Replacements in a nanobody designed against a RelE/ParE family toxin

The target, a type II toxin-antitoxin system RelE/ParE family toxin from Bradyrhizobium: MRPKLKSRRLGPNTACEYRYTLPALADLDSILTYISATSPQGAERVQRRIRDVIALLLVQPEIGLRTDDPDIRRLTTTPHPFLIFFEIGNQEIIIHAIRHGARDPGGMPCARDPV

The starting binder, a 126-residue nanobody (VHH): QVQLVESGGGLVQPGGSLRLSCAASGSISSIEGIGWYRQAPGKQRELVAHITSGGRTDYADSVKGRFTISRDNAKNTVYLQMNSLKPEDTAVYYCNEAERIPSRRGYYYEPLGDSWGQGTQVTVSS

The target site spans strands bearing Arg74, Phe85, Glu87 and Arg99, a loop bearing Thr67, Asp68, Asp69, Asp71 and Ile72, and a helix bearing Pro23. Numbering runs sequentially along each chain, not by an antibody scheme. All structures and outcomes here are computed, and nothing is measured. Each step modifies the parent, the best design so far, and replacements lie in the binder's CDR3 loop unless placed elsewhere.

Step 1. Q: Binder Arg104 forms a salt bridge with target Glu87. What does R104Q do? A: Predicted affinity falls, and the parent stays. The variant cannot be placed reliably on the target. Neutral glutamine cannot form a salt bridge, which probably accounts for the loss.

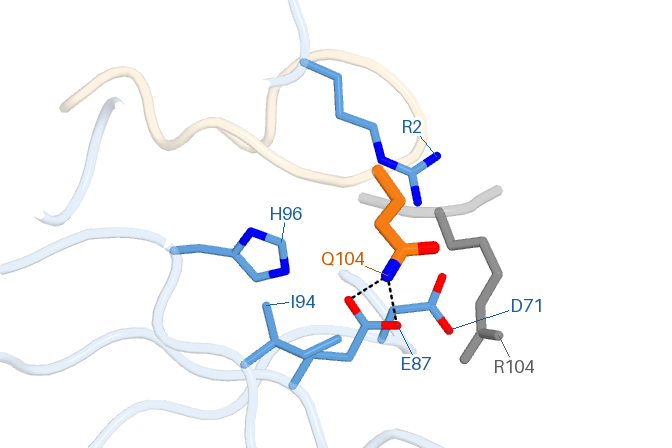
R104Q near target Asp71, Glu87 and His96, with the old side chain gray, the new one orange and target residues blue. These views use one predicted model apiece and draw its polar contacts as dashes; the discussion ignores those that don't recur across predictions.

Step 2. Q: Binder Ser103 rests against target Ile72. How does S103Q fare? A: It scores far below the parent and is dropped. Its binding geometry is uncertain, but glutamine may be too long for the space beside the target loop.

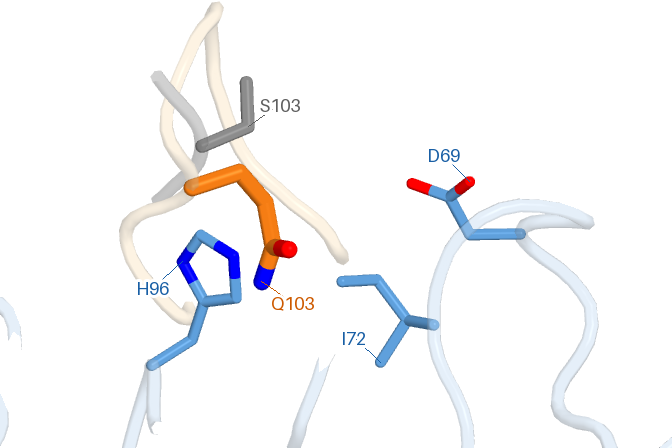
S103Q with target Asp69, Ile72 and His96.

Step 3. Q: Binder Ile101 lies against target Phe85 and Arg99. What follows from I101F? A: A large predicted loss, so isoleucine remains. No dependable model of the complex emerges. Both residues are hydrophobic, which suggests that the larger, rigid ring is the wrong shape for this spot.

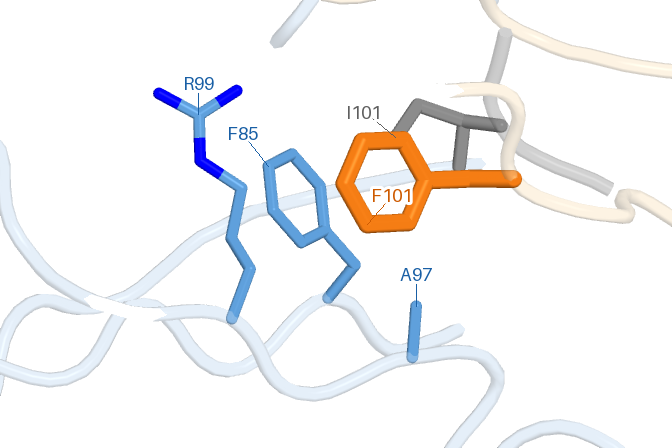
I101F with target Phe85, Ala97 and Arg99.

Step 4. Q: Binder Glu110 touches target Phe85 and Arg74, forming a salt bridge with the latter. What about E110Q? A: The variant ranks lower and is set aside, its contacts unresolved. Glutamine keeps roughly the same shape, so the missing negative charge is the likely cause.

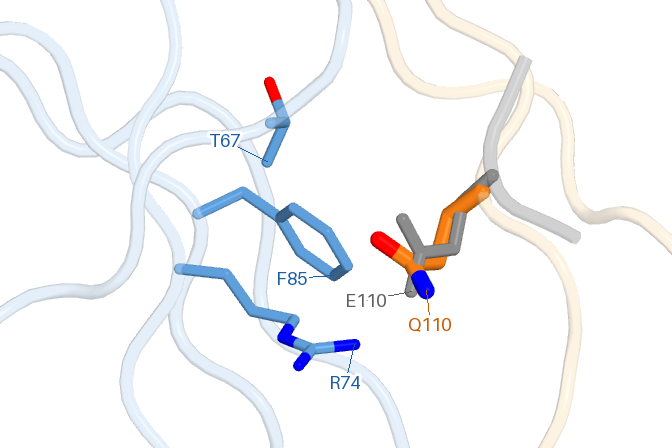
E110Q with target Thr67, Arg74 and Phe85.

Step 5. Q: Binder Arg105 pairs with the opposite charge of target Asp71. How does R105N compare? A: It scores below the parent, and arginine stays. The model offers no trustworthy placement, but a short, neutral side chain presumably loses the attraction to this acidic loop.

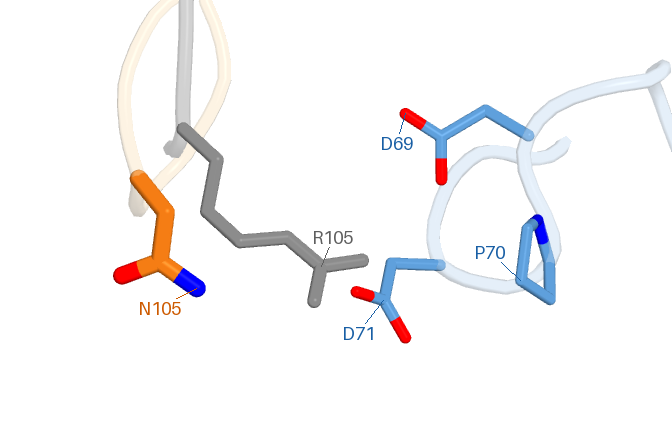
R105N with target Asp69, Pro70 and Asp71.

Step 6. Q: Binder Glu99 sits against target Arg99 in a salt bridge. What happens with E99A? A: Predicted affinity rises, and this becomes the parent. Alanine still touches target Arg99, while binder Glu32 in CDR1 takes over the salt bridge. Binder Tyr108 loses contact with target Phe85. Glu32 may be the better-placed partner, able to engage once the competing acid is gone.

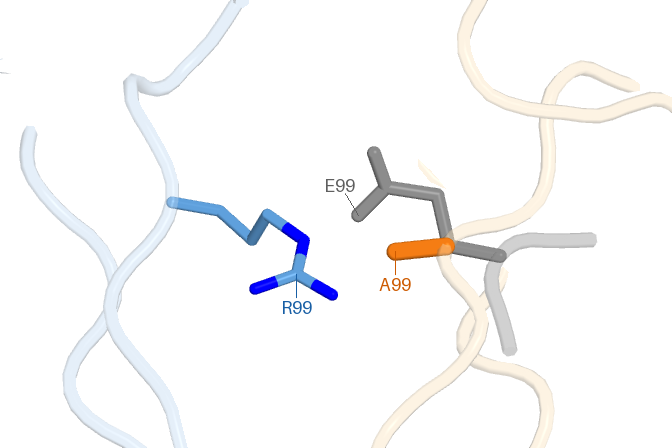
E99A with target Arg99.

Step 7. Q: Binder Ser103 now hydrogen-bonds to target Asp69 as well as touching Ile72. What does S103R bring? A: A predicted loss, leaving the parent in place. Arginine forms a salt bridge with Asp69 but leaves Ile72, and the binder shifts. Binder Tyr108 gains a hydrogen bond to the target's Asp68 backbone, while binder Ala99 and Arg104 part from target Arg99 and Asp71, respectively. Accommodating a long side chain seems to cost more than the new bonds return.

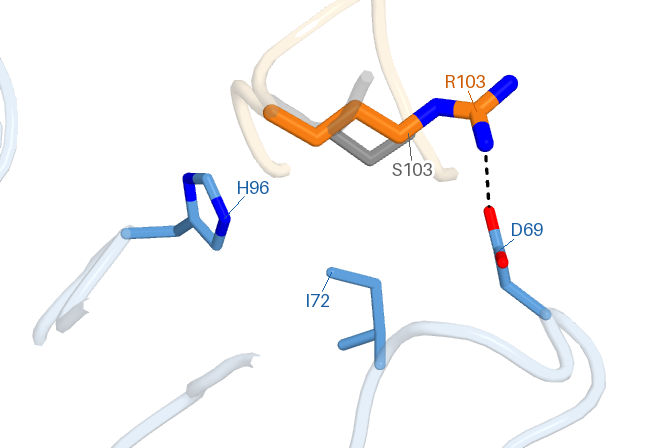
S103R with target Asp69, Ile72 and His96.

Step 8. Q: Binder Tyr108 lies across target Thr67, Asp68 and Asp69. Where does Y108F rank? A: It ranks higher and is carried forward. The binder shifts, and the ring meets target Thr67, Asp69 and Ile72. Binder Glu110 gains contact with target Thr67 and a hydrogen bond to the Asp68 backbone, despite nearing that residue's negative charge. Removing the hydroxyl plausibly lets the ring settle against hydrophobic Ile72.

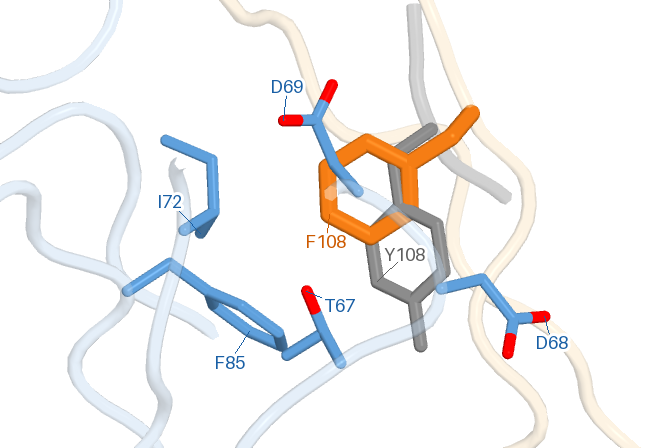
Y108F with target Thr67, Asp68, Asp69 and Ile72.

Step 9. Q: Binder Ile34 in CDR1 has no consistent target contact, while Ser103 hydrogen-bonds to target Asp69 and touches Ile72. What comes of I34V+S103N? A: The pair scores above the parent, and both replacements are kept. Asn103 preserves serine's contacts, and Val34 gains none. Binder Leu112 meets target Leu83, while binder Arg105 leaves target Pro70. These changes do not clearly explain the gain, and neither replacement can be credited alone.

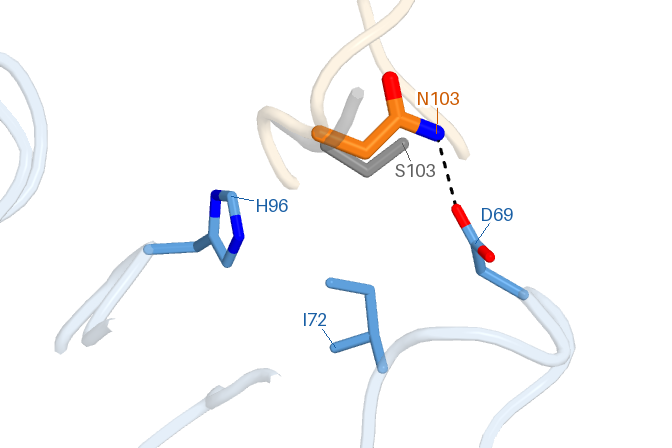
S103N with target Asp69, Ile72 and His96.

Step 10. Q: Binder Thr52 in CDR2 makes no lasting target contact. Binder Glu110 touches target Thr67 and Phe85, bonds to the Asp68 backbone and pairs with Arg74. How does T52E+E110I do? A: Predicted affinity falls sharply, and both are discarded. The bound arrangement is unclear. Isoleucine can make neither polar interaction, a plausible cause given step 4, though the added charge at binder position 52 may contribute.

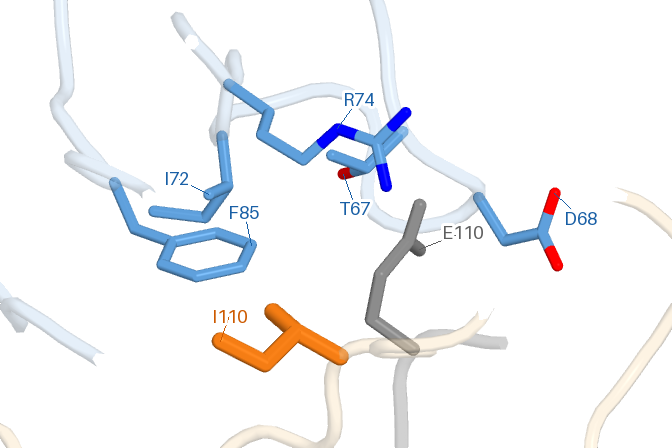
E110I with target Thr67, Asp68, Arg74 and Phe85.

Step 11. Q: Binder Glu32 in CDR1 forms a salt bridge with target Arg99 and touches Cys110. Binder Arg100 hydrogen-bonds through its backbone to target Arg99. What is the effect of E32R+R100Q? A: Predicted affinity is about unchanged, and the parent stays. Arg32 instead bonds to the target's His100 backbone and touches Pro114. Gln100 keeps the backbone bond and reaches target Val115. Binder Ile101 and Leu112 lose target Ala97 and Leu83, respectively. The new contacts may roughly offset the lost ones.

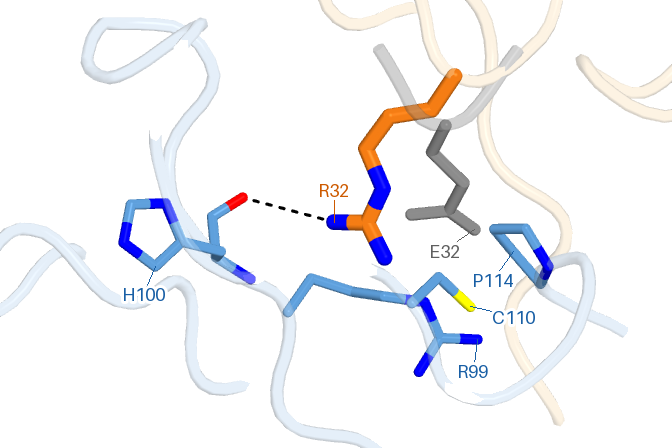
E32R with target Arg99, His100, Cys110 and Pro114.

Step 12. Q: Binder Phe108 currently contacts target Thr67, Asp68, Asp69 and Ile72. What does F108M do? A: It ranks lower, so phenylalanine remains. Methionine keeps these contacts except Asp68. A flexible chain probably covers the loop less well than a flat ring.

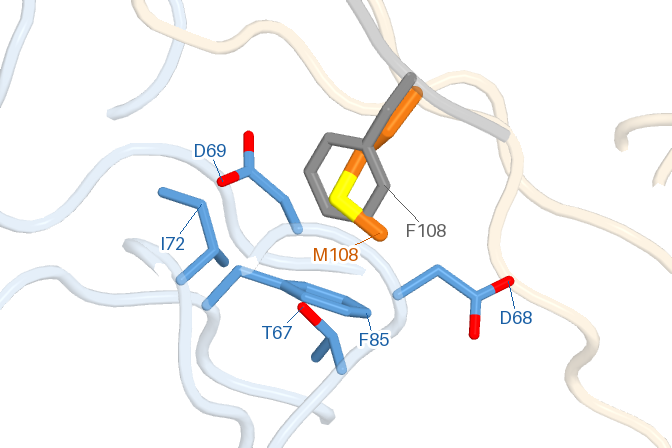
F108M with target Thr67, Asp68, Asp69 and Ile72.

Step 13. Q: Binder Asn103 bonds to target Asp69 and touches Ile72, while binder Phe108 covers target Thr67, Asp68, Asp69 and Ile72. How does N103W+F108Y fare? A: It scores far below the parent, and neither replacement is kept. Both positions retain their contacts. Trp103 adds target Asp71, Glu87 and His96, and Tyr108 bonds to the target's Asp68 backbone. The binder shifts, however, and its Arg104 trades target Glu87 for Asp71, also moving away from target Arg19. Tryptophan may crowd out a useful salt bridge, but tyrosine is already the less favored residue in step 8, so the loss may be shared.

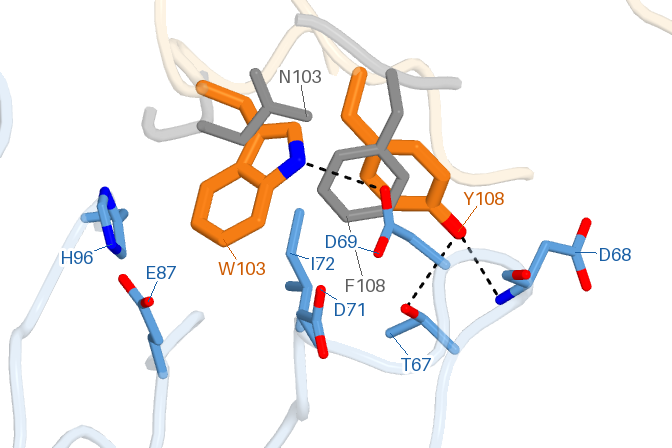
N103W+F108Y with target Asp68, Asp69, Asp71, Ile72, Glu87 and His96.

Step 14. Q: Binder Ile101 nestles against target Phe85, Ala97 and Arg99. What follows from I101W? A: The predicted loss is large, and the parent stands. No reliable contacts can be assigned. As with phenylalanine, an aromatic side chain is probably too bulky here.

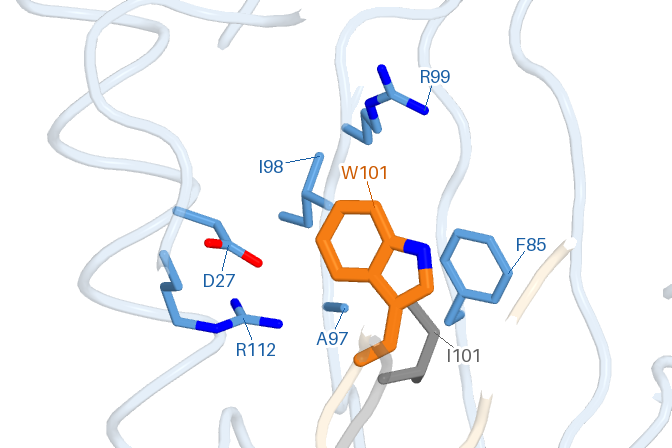
I101W with target Phe85, Ala97, Ile98 and Arg99.

Step 15. Q: Binder Tyr109 only grazes target Asp68. What happens with Y109V? A: Predicted affinity rises, and the replacement is kept. Valine likewise just brushes Asp68, and binder Ile101 loses contact with target Ala97. The contacts do not explain this gain.

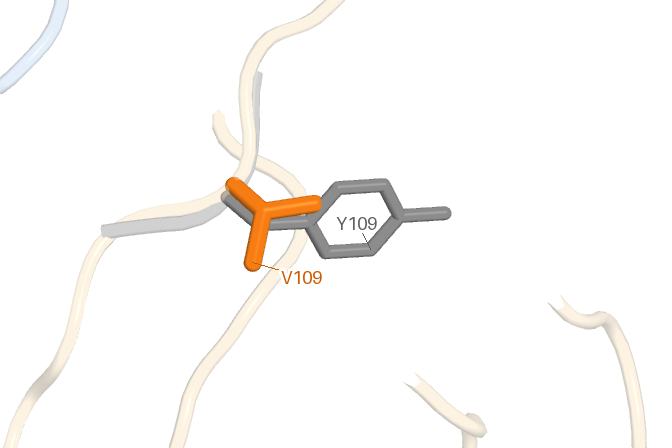
Y109V, with no target residue close enough to draw.

The best design combines I34V+E99A+S103N+Y108F+Y109V and ranks far higher than the start, with a confidently predicted interface: QVQLVESGGGLVQPGGSLRLSCAASGSISSIEGVGWYRQAPGKQRELVAHITSGGRTDYADSVKGRFTISRDNAKNTVYLQMNSLKPEDTAVYYCNEAARIPNRRGYFVEPLGDSWGQGTQVTVSS

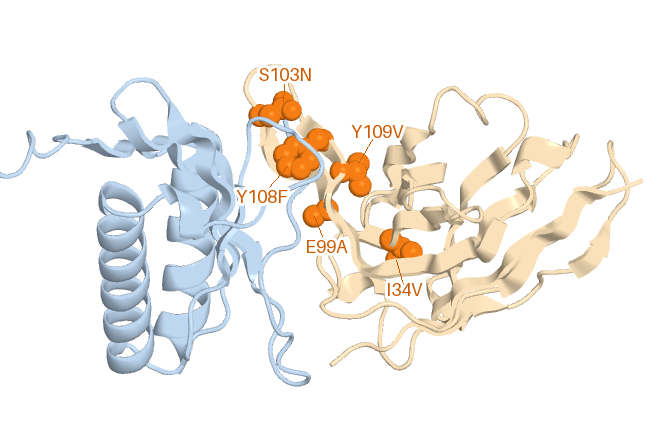
The final complex, with the target pale blue, the binder pale orange and side chains that differ from the start as orange spheres.

Against this target, the predictions favor a CDR3 that combines matched charges with closely fitted hydrophobic residues. Binder Arg104 pairs with target Glu87, binder Arg105 with target Asp69 and Asp71, and binder Glu110 with target Arg74. Binder Glu32 and Glu97 add salt bridges to target Arg99 and Arg103, respectively, although Glu32 can be exchanged alongside R100Q with little predicted effect. The binder's backbone at Arg100 and Pro111 bonds to target Arg99 and Arg74, and its Pro102 rests on target Pro23.

For shape, the predictions favor isoleucine at binder position 101 against target Phe85, a short polar residue at 103 beside target Asp69 and Ile72, and phenylalanine at 108 over the acidic loop. They also prefer alanine to glutamate at binder position 99, and valine to tyrosine at 109. They argue against neutralizing binder positions 104, 105 or 110, placing aromatic rings at 101, or putting long or bulky side chains at 103, even when these make new contacts.